# Refining a nanobody against a GYD family protein

The starting design was a 120-residue nanobody set against the helices and an adjoining strand of a GYD family protein. All structures and binding outcomes here were computed, not measured.

Target sequence: MPHYISLIRYTQQGAANIKESPKRLDAAKKAAKAAKGKVHSWFLTMGKYDAVIISEFPDDETAARFLLSTGAAGNVSTQTLKAFTEDEFRKIAGSL

Starting nanobody: EVQLVESGGGLVQAGGSLRLSCAASGFTLSKFITYWYRQAPGKEREWVAAIGTNGETMYADSVKGRFTISRDNSKNTVYLQMNSLKPEDTAVYYCNVGRGEFSPDAVDYWGQGTQVTVSS

Folding the sequences together gives this model.
């Protein structure tokens, strides 16, 4: 399955409601599974971004519908990168 | 009454550009995630691009770098700027809106579509 890396910043609203963030993450994991995807890893980060999610979804459309909806309530803003595993990268580089 | 109306389609030569519009009435478009889809004859509908409530955009690999989705809140309209068009981009283009954090009951409205034909 394709992988995605989402860079997350809490909005002012999201920072004010940070105690609800673990419940939203639990709900997101359940929803990802229902969409035939997986939240692979989640990290709280320090610096320019506040968190990073690594996820898998069956296709780009499913990822778009899921990942853009994470910001719909206004608690976070996201920036998502389509990502390739090391094994996938090695295949791409070997075919050049 | 909720309506989505696509416009801006037409016939264009390969390498050309078109700008599609998806105008919404009856609701505030910026509160929804807006998607562009396309469907060529005999093929399944495929996702093209999306813009989130916070303005984040995502694109299918086949259009990345050539298409740009944007939203004008004052006109309650989402646009798809299509550059460097190829015959493979020939399809009926539809806009779709959805909302809610993972809700299966989220709003799911579709426009009627606008035809884009790219001649070789």
């Amino acid at each position: 399955m394709p992988h995605y890396i989402s860079l997350i910043r809490y909005t002012q609203q999201g920072a004010a409601n940070i105690k609800e963030s673990p419940k939203r993450l639990d709900a997101a994991k359940k929803a990802a599974k229902a969409a035939k995807g997986k939240v692979h890893s989640w990290f709280l980060t320090m610096g320019k971004y506040d968190a990073v999610i690594i996820s898998e979804f069956p296709d780009d459309e499913t990822a778009a519908r899921f990942l853009l909806s994470t910001g719909a309530a206004g608690n976070v803003s996201t920036q998502t990168l389509k990502a390739f595993t090391e094994d996938e990268f090695r295949k791409i580089a070997g075919s050049l | 009454e909720v309506q989505l109306v696509e416009s801006g389609g037409g016939l264009v030569q390969a390498g050309g550009s078109l700008r599609l519009s998806c105008a919404a009435s009856g609701f505030t478009l910026s509160k929804f995630i807006t998607y562009w889809y396309r469907q060529a004859p005999g093929k399944e509908r495929e996702w093209v691009a999306a813009i989130g409530t916070n303005g984040e955009t995502m694109y299918a690999d086949s259009v990345k770098g050539r298409f740009t989705i944007s939203r004008d809140n004052s006109k309650n309209t989402v646009y798809l700027q299509m550059n460097s068009l190829k015959p493979e981009d020939t399809a009926v283009y539809y806009c779709n809106v959805g909302r809610g954090e993972f809700s299966p009951d989220a709003v799911d409205y579709w426009g009627q579509g606008t035809q884009v034909t790219v001649s070789s």

Residues are numbered sequentially along each chain, not by an antibody scheme, and all mutations belong to the binder.

The binder's Ile33, Tyr35, Tyr37 and Trp47 lay along the target helix running from Asp60 to Ala72, with Tyr37 and Asn96 hydrogen-bonded to target Arg65. In CDR2, Asn54, Glu56 and Met58 met the target strand from Val76 to Thr80. From CDR3, Phe102 rested among target Ala28, Ala31, Phe66 and Thr70.

## Step 1: Ile33Tyr/Tyr35Trp/Asn54Leu/Phe102Met

Under this variant, interaction with the target was predicted to be strongly disfavoured. The binder could not be placed reliably, so its new contacts were unknown. Larger rings at 33 and 35 may have crowded the target helix, but the polar side chain at 54 and the ring at 102 were lost too, so no single mutation could be blamed.

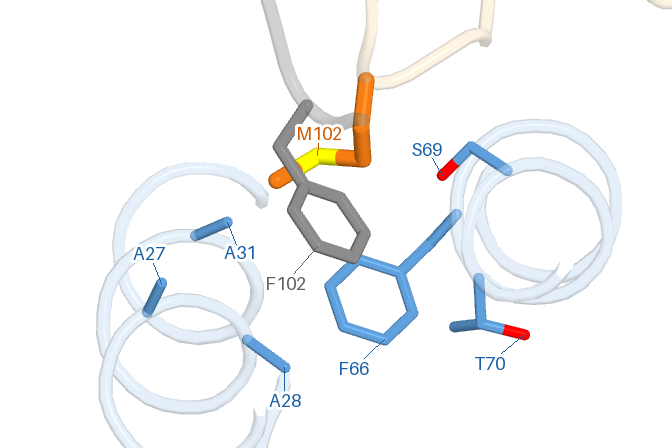
Phe102Met, overlaid on the earlier pose near target Ala28, Ala31, Phe66 and Thr70, with the old side chain gray, the new one orange and target residues blue. The close-ups each come from a single predicted structure, whose polar contacts are dashed; a bond that most other predictions lack is treated as absent in the text.

## Step 2: Ala106Lys

With Ala106Lys included, the binder was predicted to outbind the starting design, and it became the current lead. Neither residue at this CDR3 position made lasting contact with the target. The backbone of binder Glu101 gained a hydrogen bond to target Ser69, suggesting an indirect effect on how the loop sat.

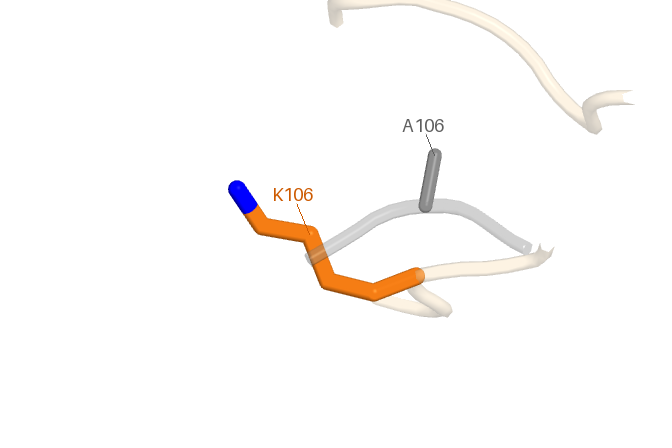
Ala106Lys, with no target residue near enough to be drawn.

## Step 3: Ile51Trp/Glu56Thr

Following Ile51Trp/Glu56Thr, the nanobody was expected to bind less tightly than the current lead. Ile51 had grazed target Leu68, whereas tryptophan found no steady partner. Thr56 still touched Leu68 and bonded to the backbone of target Thr78, but lost glutamate's hydrogen bonds to target Thr80. A carboxylate probably suited this strand's hydrogen-bond donors better.

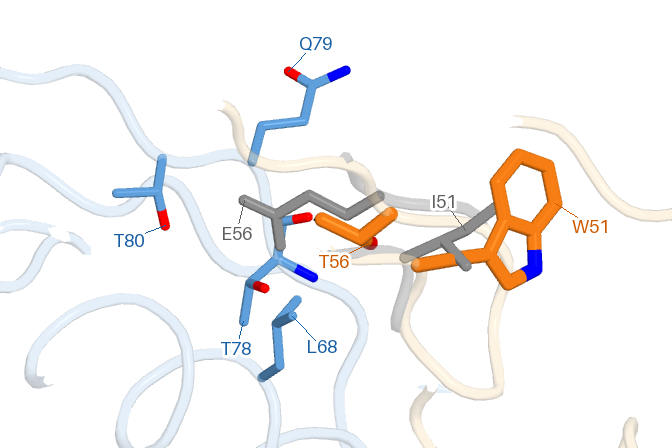
Glu56Thr and Ile51Trp beside target Leu68, Thr78, Gln79 and Thr80.

## Step 4: Tyr35Asn/Thr53Val/Asn96Lys/Glu101Pro

Under these mutations, the modelled interaction was disfavoured. Asn35 lost tyrosine's contact with target Arg65, Lys96 brought a positive charge near that arginine, and binder Tyr37 no longer hydrogen-bonded to it. Val53 and Pro101 stayed in contact but gave up bonds to target Gly71 and Ser69, respectively. Disruption around the arginine was a plausible cause, though not an isolated one.

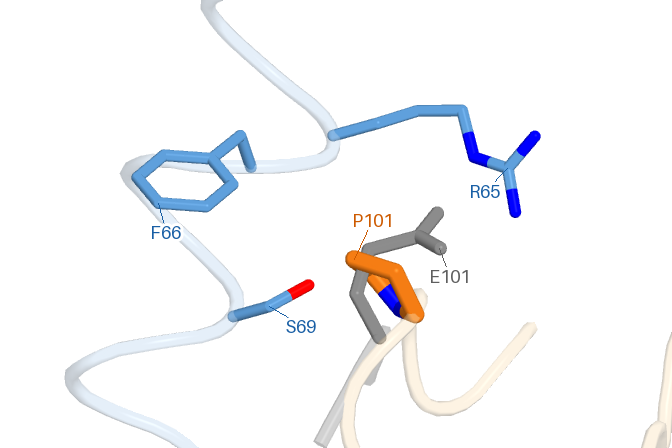
Glu101Pro beside target Arg65, Phe66 and Ser69.

## Step 5: Ile33Leu/Ile51Leu/Glu56Asp/Arg99Pro

With this set included, the binder was predicted to underperform the current lead. Both leucines preserved the old contacts, and position 99 remained peripheral. The shorter Asp56 held target Thr78 but no longer reached Leu68, Gln79 or Thr80, while binder Thr53 and Asn54 lost contact with target Ala72 and Ser77. CDR2 appeared to have loosened.

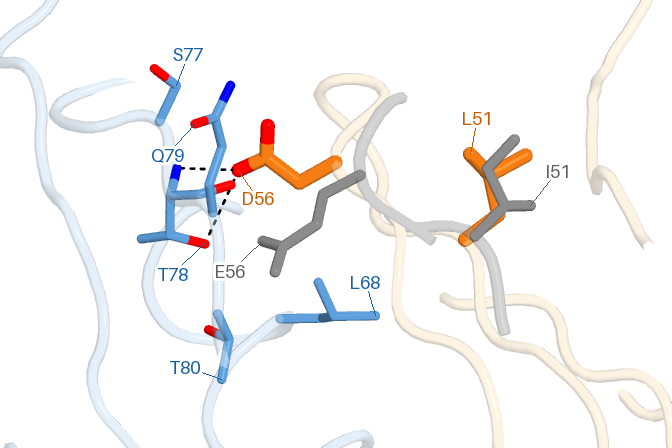
Glu56Asp and Ile51Leu beside target Leu68 and Ser77 to Thr80.

## Step 6: Thr53Val/Asn54Asp

Following Thr53Val/Asn54Asp, the nanobody was computed to bind more tightly, and both mutations joined Ala106Lys in the current lead. Val53 stayed against target Ala72, giving up threonine's hydrogen bond to the target's Gly71 backbone. Asp54 kept asparagine's contact with target Ser77 and added a bond to the backbone of neighbouring Thr78. This anchor on the strand may have outweighed the lost bond.

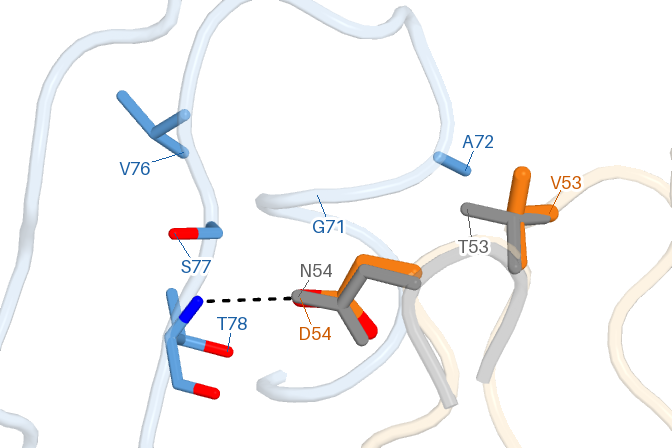
Asn54Asp and Thr53Val beside target Gly71, Ala72, Ser77 and Thr78.

## Step 7: Glu56Asp/Glu101Leu

Under the Glu56Asp/Glu101Leu variant, binding was predicted to be strongly disfavoured. Asp56 remained hydrogen-bonded to target Thr80, but not to Thr78. Leu101 touched only target Arg65, losing the backbone bond to target Ser69. Binder Asn96 also lost its bond to Arg65, and Phe102 its contact with target Thr70, suggesting a poorly seated CDR3.

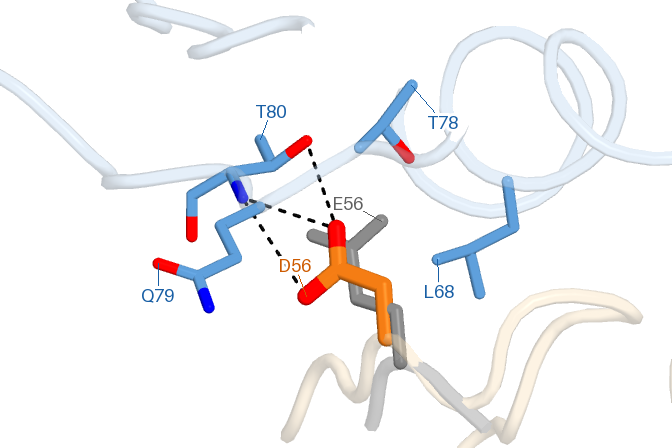
Glu56Asp beside target Leu68, Thr78, Gln79 and Thr80.

## Step 8: Phe32Tyr/Glu56Asp/Gly98Asp/Glu101Leu

With these mutations included, the binder was predicted to outbind the current lead by a wide margin, and all four were carried forward. Where Gly98 had made no steady contact, Asp98 formed a salt bridge with target Arg65. Leu101 lay against target Arg65, Phe66 and Ser69 with its backbone bond intact, and Asp56 bonded to target Thr78 and Thr80. Binder Tyr37 also settled against the arginine, and Met58 reached target Tyr4 and Leu67.

Only Phe32Tyr/Gly98Asp separated this variant from step 7, so that pair made the difference. Position 32 had no steady contact before or after, making the salt bridge the likelier cause. Mutations that fare badly in one setting can belong to a better design in another.

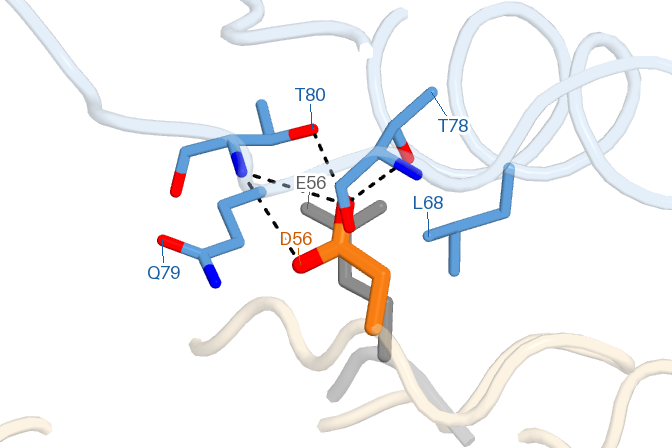
Glu56Asp with target Leu68 and the strand from Thr78 to Thr80.

## Step 9: Ala50Trp

Following Ala50Trp, the nanobody was expected to bind far less tightly. This CDR2 alanine had just brushed target Ala64 and Leu68, and tryptophan yielded no dependable bound structure. There was probably too little room against the helix for an indole ring.

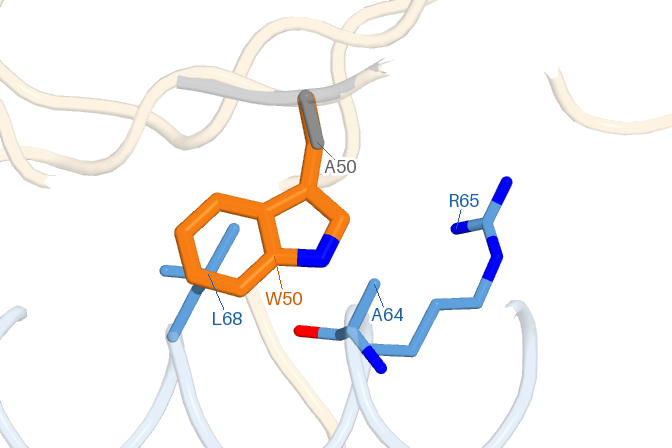
Ala50Trp, overlaid on the earlier pose near target Ala64, Arg65 and Leu68.

## Step 10: Ile51Gly

Under the Ile51Gly variant, the computed interaction was disfavoured. Slight contact with target Leu68 persisted, although binder Tyr37 no longer leaned on target Arg65. The local contacts explained little; glycine may have deprived CDR2 of internal support.

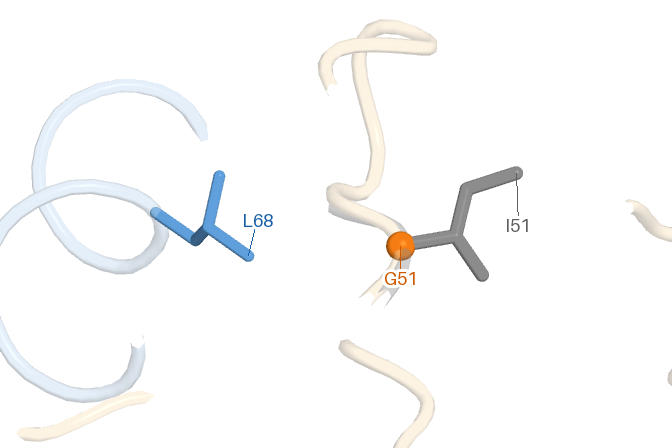
Ile51Gly beside target Leu68.

## Step 11: Ile33Phe/Ala50Gly/Val53Ser/Tyr59Asp

With this combination, the binder was predicted to fall far short of the current lead, and its placement became uncertain. Ile33 and Val53 had offered aliphatic surfaces to target Leu68 and Ala72, while Ala50 and Tyr59 made only glancing contact. A poorer hydrophobic fit or repulsion between the new Asp59 and target Asp60 could have contributed.

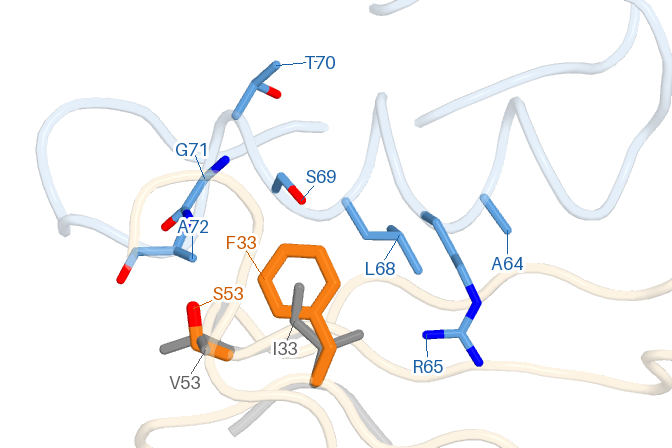
Ile33Phe and Val53Ser, overlaid on the earlier pose near target Arg65, Leu68, Ser69 and Ala72.

## Step 12: Phe102Lys

Following Phe102Lys, predicted binding was far weaker. Phenylalanine had covered target Ala28, Ala31, Phe66, Ser69 and Thr70, whereas lysine gave no trustworthy complex. This largely nonpolar patch probably could not repay the cost of burying a charge.

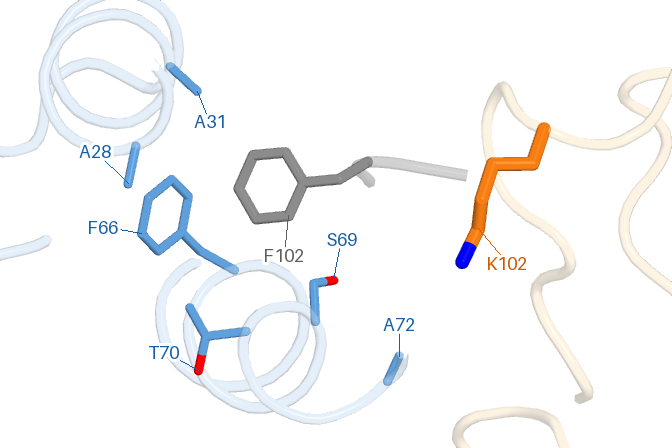
Phe102Lys, overlaid on the earlier pose near target Ala28, Ala31, Phe66 and Thr70.

## Step 13: Asp54Gly

Under the Asp54Gly variant, interaction was predicted to be strongly disfavoured. Glycine lost both the contact with target Ser77 and the bond to the Thr78 backbone. Binder Asp56 traded its bond to the backbone of target Thr80 for one to that of Thr78, and left target Leu68. Asp54 therefore seemed both to grip the strand and to keep its neighbour in register.

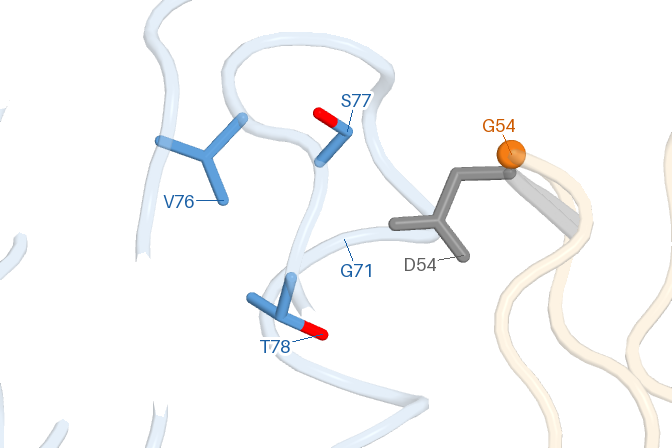
Asp54Gly beside target Gly71, Val76, Ser77 and Thr78.

## Step 14: Tyr35Gln/Tyr59Trp

With Tyr35Gln/Tyr59Trp included, the binder was expected to underperform the current lead badly. Gln35 still touched target Arg65, and Trp59, like tyrosine, only skimmed target Asp60. However, binder Tyr37 and Asn96 lost their hydrogen bonds to the arginine. The Tyr35 ring may have held it in position for them, although Trp59 could have shared the blame.

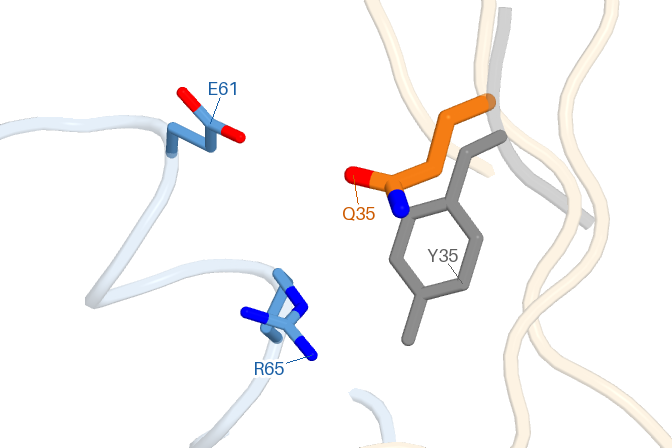
Tyr35Gln beside target Glu61 and Arg65.

## Step 15: Asp54His/Phe102Ile

Following Asp54His/Phe102Ile, the nanobody was modelled as binding much less tightly. His54 bonded to the target backbone at Gly71 and Val76 instead of Thr78, and binder Asp56 lost its bonds to target Thr80. Ile102 gained a backbone bond to target Ser69 but no longer reached target Ala31. The new bonds apparently did not make up for the altered fit.

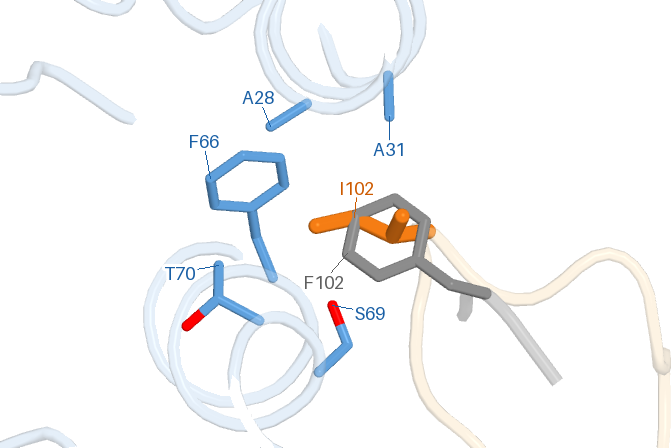
Phe102Ile beside target Ala28, Ala31, Phe66, Ser69 and Thr70.

## Step 16: Asp54Asn/Asp56Glu

Under Asp54Asn/Asp56Glu, which restored both starting residues, predicted interaction was strongly disfavoured. Asn54, like histidine, turned to the backbone of target Gly71 and Val76. Glu56 held only target Thr78, losing Leu68, Gln79 and Thr80. Even conservative changes in charge and length seemed enough to rearrange this network.

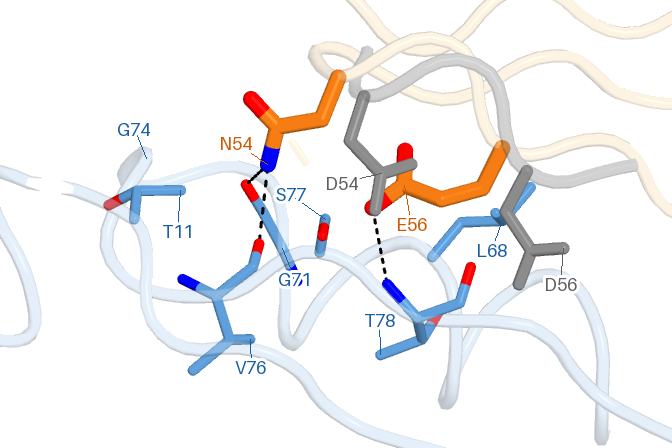
Asp56Glu and Asp54Asn beside target Leu68, Gly71, Val76, Ser77 and Thr78.

## The resulting design

The best design came from step 8 and carried Phe32Tyr/Thr53Val/Asn54Asp/Glu56Asp/Gly98Asp/Glu101Leu/Ala106Lys. It was predicted to bind far better than the start, with a confidently modelled interface.

Final sequence: EVQLVESGGGLVQAGGSLRLSCAASGFTLSKYITYWYRQAPGKEREWVAAIGVDGDTMYADSVKGRFTISRDNSKNTVYLQMNSLKPEDTAVYYCNVDRGLFSPDKVDYWGQGTQVTVSS

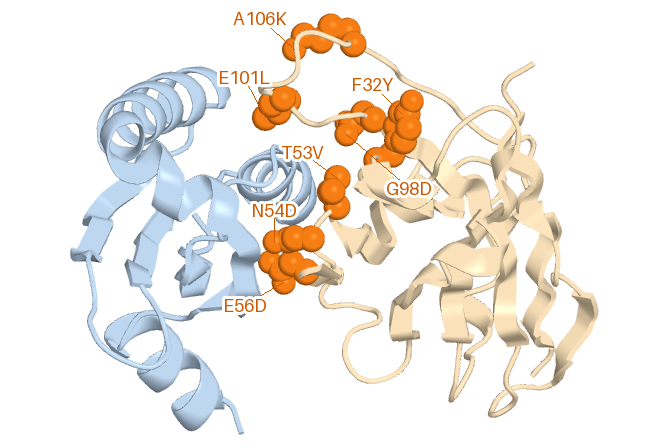
The final complex, with the target pale blue, the binder pale orange and side chains that differ from the start as orange spheres.

## What this target wants from a binder

Around target Arg65, the predictions favoured a binder with tyrosines at 35 and 37, a neutral hydrogen-bond partner at 96 and an acid at 98. Along the target strand from Ser77 to Thr80, they favoured aspartate at 54 and a carboxylate at 56. Asp56 and Leu101 succeeded only alongside Tyr32 and Asp98.

For the nonpolar surfaces, they favoured binder Phe102 between the target helices, Ile33 and Met58 against target Leu68, and Val53 against target Ala72. A small Ala50, an aliphatic Ile51 and the non-contacting Lys106 were also preferred. Binder Trp47 on the helix and Asp61, paired with target Lys82, contributed contacts but were never varied.

The predictions argued against bulk at 50, glycine at 51 or 54, and lysine at 102. Less directly, through combined mutations, they discouraged aromatic rings at 33, replacing Tyr35, and positive charge beside target Arg65.